Interviewer: The target is a YybH family protein from Flavobacteriaceae, possibly just one domain of it, and the binder is a 69-residue miniprotein.

Target sequence: MNFINGNITRIVERYTTDAKLFPNDSEIIEGFYDISKHFTMPENVKIVSHKIFPSEIKVVNENAYAYGTYEGTTLTPEGEKISWKGKYVNVWRKENGEWKVYLEIWNSIPL

Starting design: MTRYRIKAEPIDGDPETAELFDGIEEEREAETTLDLLLAIQDAQIEALEAVADAGLDPDRPFRIVVEEI

In silico complex, binder last:
């Protein structure tokens, strides 16, 4: 099995079977294979910091949601720091007794 | 390999929110950006579990912080 299969195992552990991603400027991504592929990143890109500021977390039985903002800094291979920020909504659902991501949407806010 | 500290913390020192997220702090090494992003999701889930276990309806600000150490 290749490195993509290792990613899919970690995605299965954290995402519901019917999870969907709503990336910035992209089509909806669904299914464990496509979700794991979305998280495949170049090896020479490094996150220096990542902060998440939930404005609300609400739990309703076996469902939950949160929304808020995020920000962070990436270091390029050339040594340049690139800052970014945005807003998000997450929905979680319990699957077999464990909280997993059901829906995840985010989009950028210009700096 | 890079080491990171991951934690959840109240923004304005609210003691009830601070107690709710007490213990959501860890250090871990990450080989890839994916490793780090998944650790961030783990921290968000731990915060969610704390809210669910407490039976609270949190409308209080907090943050999840990941920084290289």
């Amino acid at each position: 099995m290749n490195f993509i299969n290792g990613n899919i195992t970690r995605i299965v552990e954290r995402y519901t079977t019917d999870a969907k991603l709503f990336p910035n400027d992209s089509e909806i991504i669904e299914g464990f294979y496509d979700i794991s592929k979305h998280f495949t990143m170049p090896e020479n890109v490094k996150i220096v910091s990542h902060k998440i500021f939930p404005s609300e977390i609400k739990v309703v039985n076996e469902n939950a949601y949160a929304y808020g903002t995020y920000e962070g800094t990436t270091l390029t291979p050339e040594g340049e720091k690139i800052s970014w920020k945005g807003k998000y909504v997450n929905v979680w659902r319990k699957e077999n007794g464990e909280w997993k991501v059901y829906l995840e949407i985010w989009n950028s806010i210009p700096l | 390999m890079t080491r990171y500290r991951i934690k959840a913390e109240p923004i304005d020192g609210d003691p009830e929110t601070a107690e709710l997220f007490d213990g959501i702090e860890e250090e871990r090494e990450a080989e890839t950006t994916l490793d780090l992003l998944l650790a961030i999701q783990d921290a968000q889930i731990e915060a969610l579990e704390a809210v669910a276990d407490a039976g609270l309806d949190p409308d209080r600000p907090f943050r999840i912080v990941v920084e290289e150490i």

How does the binder sit?

Designer: Its third strand pairs with a target strand, through backbone hydrogen bonds from Ile64, Val66 and Glu68 to the target's Ile52, His50 and Val48. Its second helix lies alongside, running from the target's helical residues Arg10 and Arg14 to a hydrophobic patch around Trp92 and Trp99. All structures and binding effects here are computed from modelled interfaces rather than measured. Each step is compared with the reference, meaning the best design so far.

Interviewer: The first substitution is V66Y, in the binder's third strand. What happens?

Designer: Computed binding goes down. Val66 hydrogen-bonds to the backbone of the target's His50 and rests against that residue. With tyrosine, the binder cannot be placed reliably, so there are no new contacts to read. The ring may be too bulky here, but that is a guess.

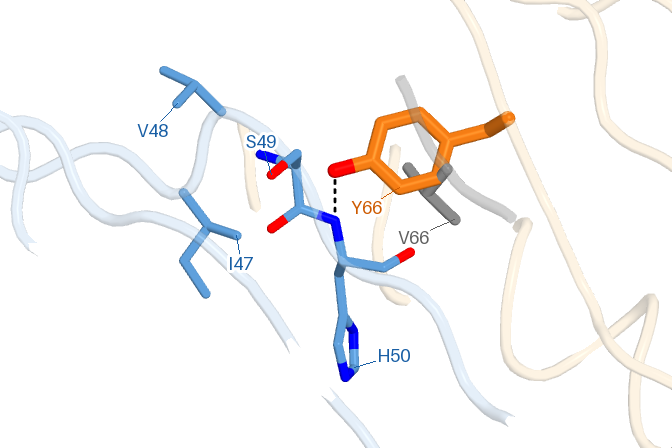
V66Y beside the target's Ile47, Val48, Ser49 and His50, with the old side chain gray, the new one orange and target residues blue. These views use one predicted model apiece and draw its polar contacts as dashes; the description keeps to bonds found in a majority of the models.

Interviewer: What about D42W in the second helix, together with V65D in the third strand?

Designer: Computed binding is essentially unchanged. Asp42's salt bridge to the target's Arg14 goes, and tryptophan finds no lasting partner. Asp65 lies against the target's Lys51 as valine does. The binder's Gln41 and Glu49 gain hydrogen bonds to the target's Trp92 and Trp99, so losses and gains may cancel. Neither substitution is kept.

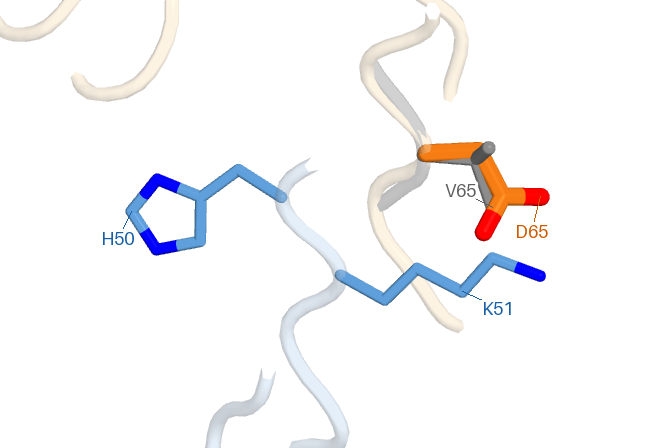
V65D with the target's His50 and Lys51.

Interviewer: And F62Y, in the third strand?

Designer: It is superior by the score and becomes the reference. Both rings lie against the target's Pro54 and Ile57, nonpolar side chains that suit an aromatic face. Tyrosine adds a hydroxyl, but no new hydrogen bond to the target appears, so the contacts leave the gain unexplained.

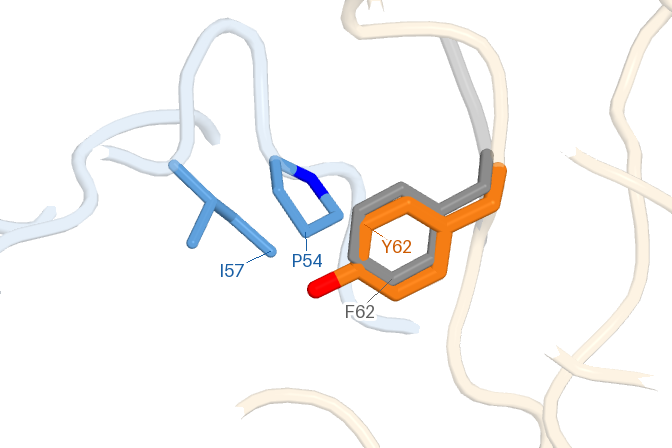
F62Y with the target's Pro54 and Ile57.

Interviewer: How does Y62R fare at that same position?

Designer: It is expected to reduce affinity. Where tyrosine covers the target's Pro54 and Ile57, arginine only grazes Pro54, and the binder's Ile64 also loses its side-chain contact with the target's Ile52. A flexible, charged chain is probably a poor replacement for a ring on this surface. Tyr62 stays.

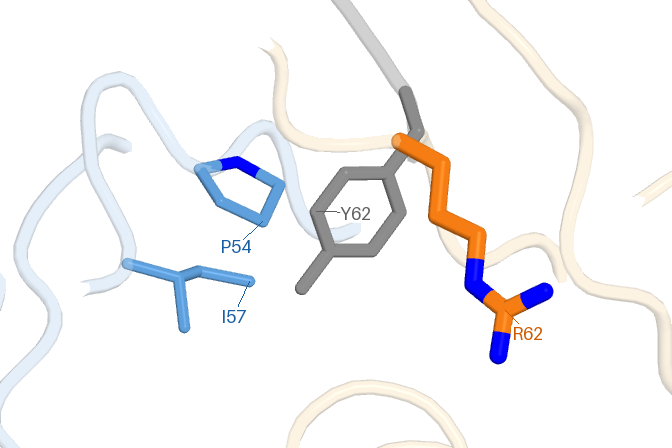
Y62R with the target's Pro54 and Ile57.

Interviewer: Back in the middle of that strand, what does V66N do?

Designer: Computed binding goes down. Asparagine still touches the target's His50 and hydrogen-bonds to its backbone, but the backbone-to-backbone pairing that valine makes is no longer seen. The binder's Tyr4 also loses its hydrogen bond to the target's Ile47. Valine is compact, nonpolar and well suited to strands, which may be why it outperforms both asparagine and tyrosine.

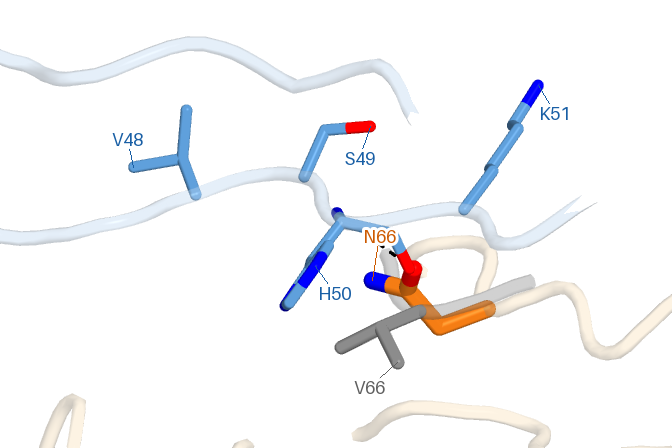
V66N with the target's Val48, Ser49, His50 and Lys51.

Interviewer: And I64W, on the same strand?

Designer: That design is inferior by the score. Ile64 both pairs with the backbone of the target's Ile52 and nestles against it. Tryptophan loses the pairing and merely brushes the target's Ile52, Pro54 and Ile57. I infer that the large ring keeps the strands from closing together.

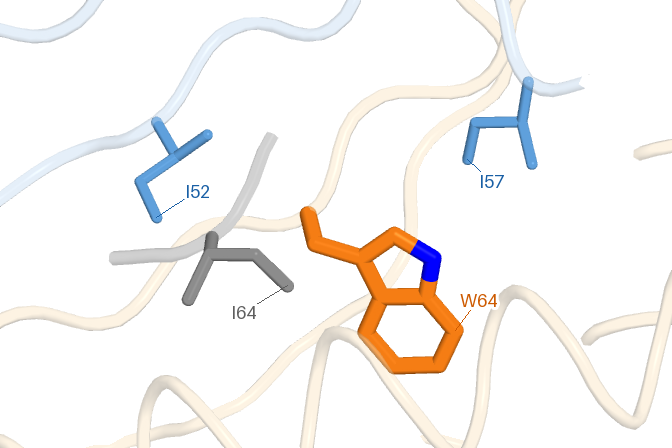
I64W with the target's Ile52 and Ile57.

Interviewer: What comes of E68K, near the binder's C-terminus?

Designer: The prediction is reduced affinity. Glu68 leans on the target's Lys46 and forms a salt bridge with it. Lysine keeps the backbone hydrogen bond to the target's Val48 but loses Lys46. Putting a positive charge near another positive charge is a plausible cause.

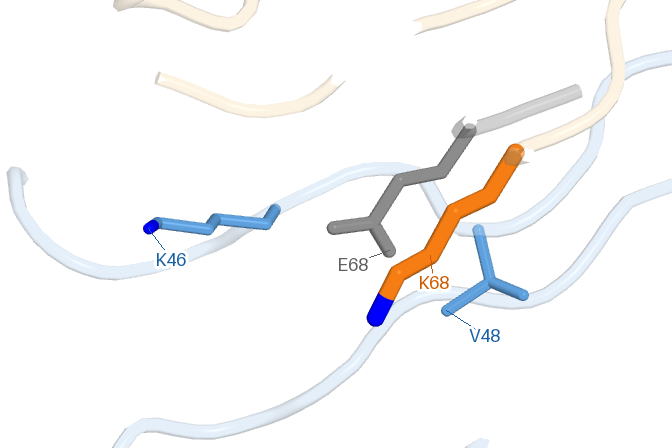
E68K with the target's Lys46 and Val48.

Interviewer: Suppose L48F, in the second helix, comes with E68D?

Designer: The pair is about level with the reference by the score. Leu48 touches the target's Ala64, Trp92 and Trp99, while phenylalanine touches Ile57, Ala64 and Trp99. The shorter Asp68 stays paired with the target's Val48 and rests against it, but loses the salt bridge to Lys46. One change could be offsetting the other, though this step cannot separate them. The reference holds.

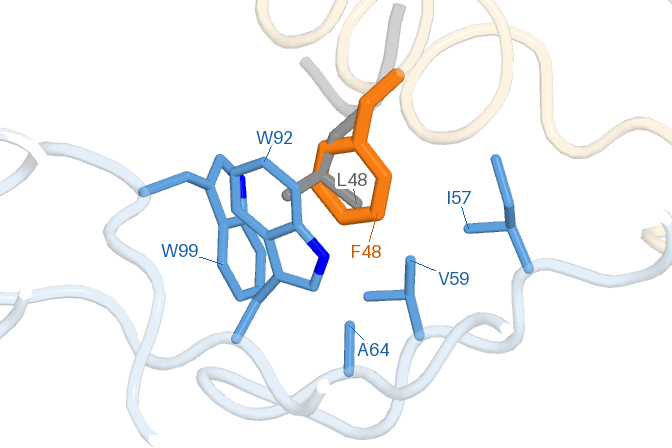
L48F with the target's Ile57, Val59, Ala64, Trp92 and Trp99.

Interviewer: How about D35Y, early in the second helix?

Designer: Computed binding goes down. Asp35 forms a salt bridge with the target's Arg10, whereas tyrosine lies against the target's Asn7 and hydrogen-bonds to it. That neutral contact apparently does not make up for the lost charge pair.

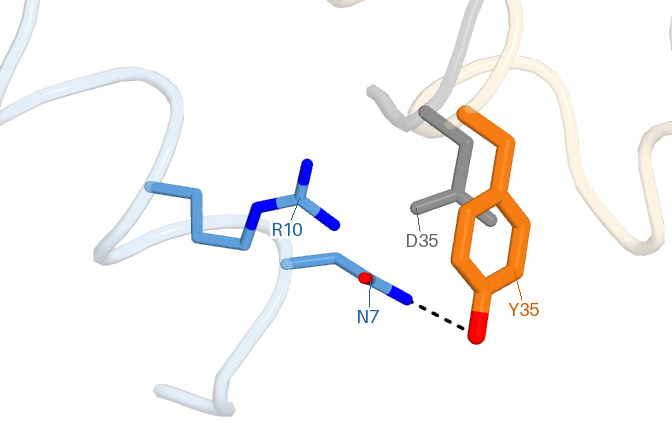
D35Y with the target's Asn7 and Arg10.

Interviewer: And I45W, further along the helix?

Designer: It is inferior by the score. Ile45 only skims the target's Trp92 and Trp99, and tryptophan makes fuller contact with both. However, the binder's Leu48 loses the target's Trp99, and its Ala52 loses the target's Val59. The added bulk seems to gain its own contacts at its neighbours' expense.

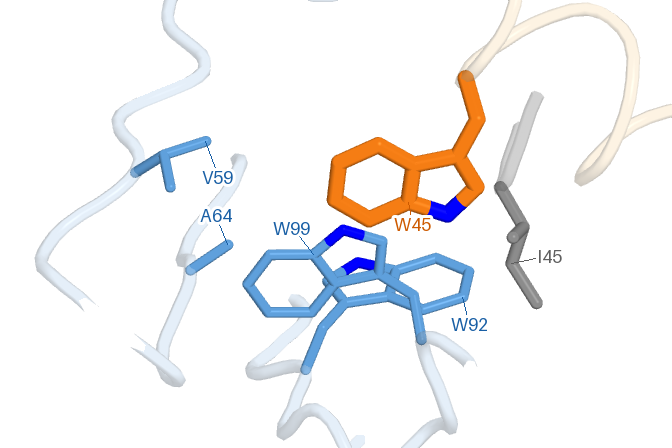
I45W with the target's Val59, Ala64, Trp92 and Trp99.

Interviewer: What happens when L48F is paired with E49S in that helix?

Designer: The combination is expected to enhance affinity, and both substitutions enter the reference. Phe48 keeps leucine's contacts with the target's Ala64, Trp92 and Trp99 and adds Ile57. Ser49 has little contact with Trp99, which glutamate lies against. The ring may fill the hydrophobic patch better while serine leaves it room, but neither substitution is tested alone, so the credit belongs to the pair.

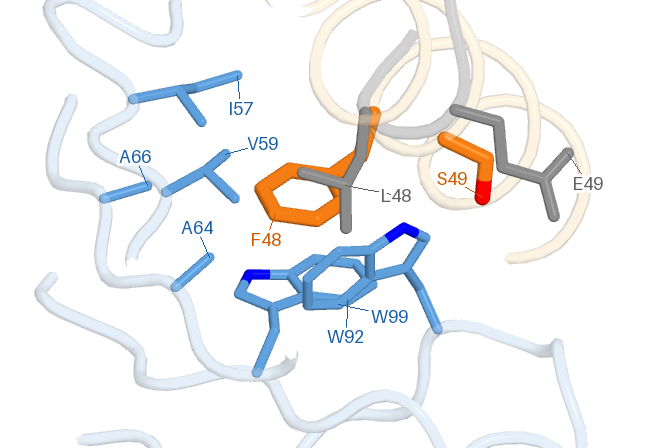
L48F and E49S with the target's Ile57, Val59, Ala64, Ala66, Trp92 and Trp99.

Interviewer: Moving to the binder's first strand, what does Y4Q do?

Designer: Computed binding goes down sharply. Tyr4 rests on the target's Ile47 and hydrogen-bonds to its backbone, while glutamine makes only glancing contact with the target's Ile47 and Val48. The salt bridge from the binder's Glu68 to the target's Lys46 also disappears, as does Val66's side-chain contact with the target's His50. Tyrosine may help hold this end of the interface in place.

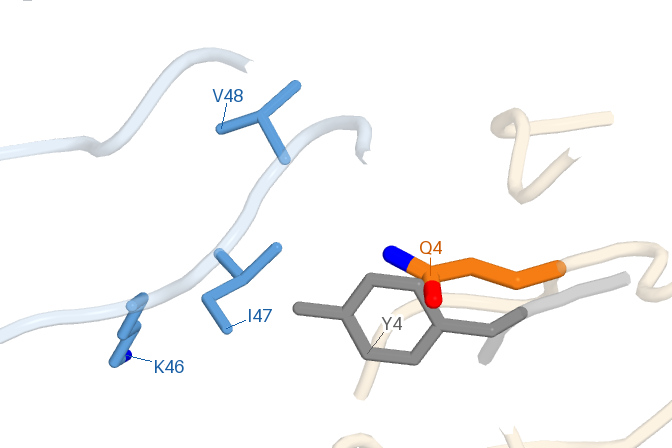
Y4Q with the target's Lys46, Ile47 and Val48.

Interviewer: And Y4F at the same site?

Designer: It is inferior by the score, though less severely than glutamine. Without the hydroxyl, the hydrogen bond to the target's Ile47 is gone, and the ring only brushes Ile47 and Val48. The two results suggest that the ring contributes something and the hydroxyl secures it. Tyr4 remains.

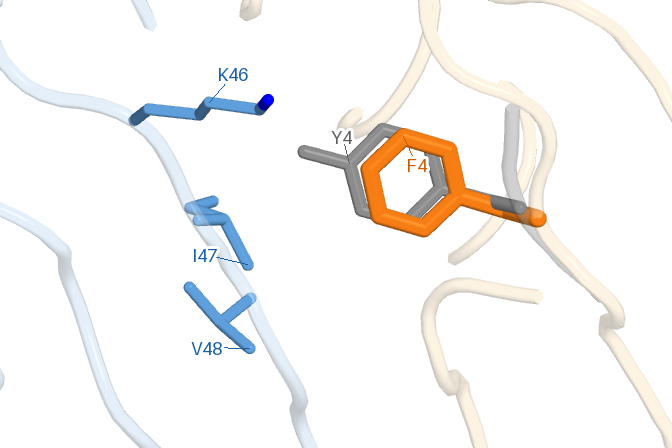
Y4F with the target's Lys46, Ile47 and Val48.

Interviewer: What about F48W, back in the second helix?

Designer: It is expected to reduce affinity greatly. Tryptophan touches the same target residues as phenylalanine: Ile57, Ala64, Trp92 and Trp99. Elsewhere, the binder's Thr33 loses a hydrogen bond to the target's Val45, Leu37 leaves the target's Met41 and Ile47, and the binder's Asp59 comes close to the target's like-charged Glu56. The larger ring probably shifts the binder's seating.

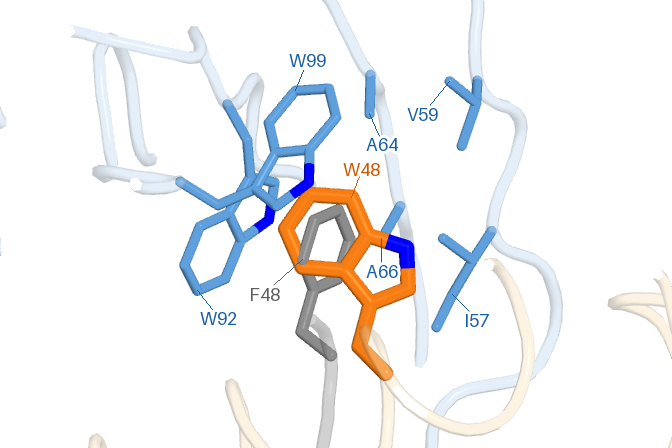
F48W with the target's Ile57, Val59, Ala64, Ala66, Trp92 and Trp99.

Interviewer: How does P61K do, in the loop before the third strand?

Designer: Computed binding stays about where it is. Proline just reaches the target's Pro54, and lysine is similarly marginal against Pro54 and Ser55. With so little contact either way, the exchange seems to matter little, and it is not carried forward.

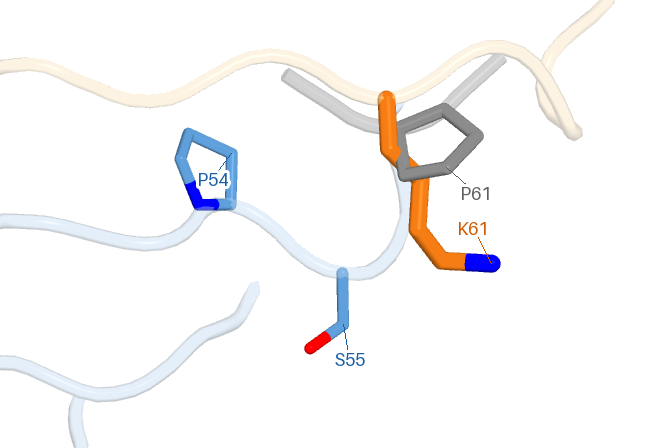
P61K with the target's Pro54 and Ser55.

Interviewer: And D12K, in the loop after the first strand?

Designer: Computed binding goes up, making this the new reference. Neither aspartate nor lysine has a persistent contact with the target. Elsewhere, the binder's Pro61 settles against the target's Pro54 and Ile57, while Leu37 loses the target's Ile47. The charge reversal could act indirectly, but the contacts do not establish why it helps.

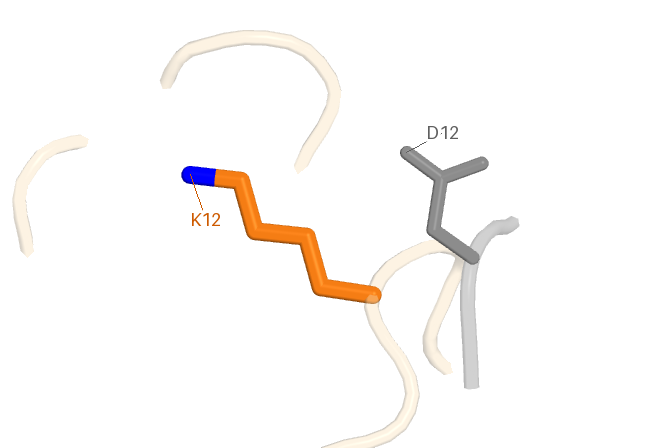
D12K, with no target residue close enough to be drawn.

Interviewer: Which design comes out best overall?

Designer: The one carrying D12K, L48F, E49S and F62Y. It is far superior to the start by the score, and its interface is predicted with confidence.

Final design: MTRYRIKAEPIKGDPETAELFDGIEEEREAETTLDLLLAIQDAQIEAFSAVADAGLDPDRPYRIVVEEI

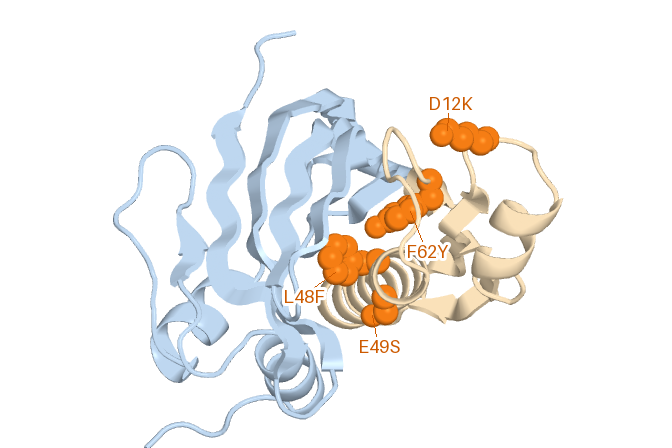
The whole final complex, with the target pale blue, the binder pale orange and the side chains that differ from the start as orange spheres.

Interviewer: So what does this target want from a binder?

Designer: The predictions favor a strand paired closely with the target's Val48, His50 and Ile52, with branched, nonpolar Ile64 and Val66 on the binder. Glu68 supplies an acid for the target's Lys46, and Tyr4 offers both a ring and a hydroxyl to the target's Ile47. Against the target's Pro54 and Ile57, they favor an aromatic residue at binder position 62, with tyrosine ahead of phenylalanine.

On the binder's helix, they favor Phe48, together with a small Ser49, for the hydrophobic patch formed by the target's Ile57, Ala64, Trp92 and Trp99. Aspartate is preferred to tyrosine at binder position 35, although its salt bridge to the target's Arg10 is not seen in the final model. Away from the interface, Lys12 is favored for reasons that remain unclear.

The predictions argue against tryptophan at binder positions 45, 48 and 64, tyrosine or asparagine at 66, a positive charge at 62 or 68, and giving up the tyrosine at 4. On this surface, a larger side chain seems useful only when the strand pairing and neighbouring contacts can largely stay in place.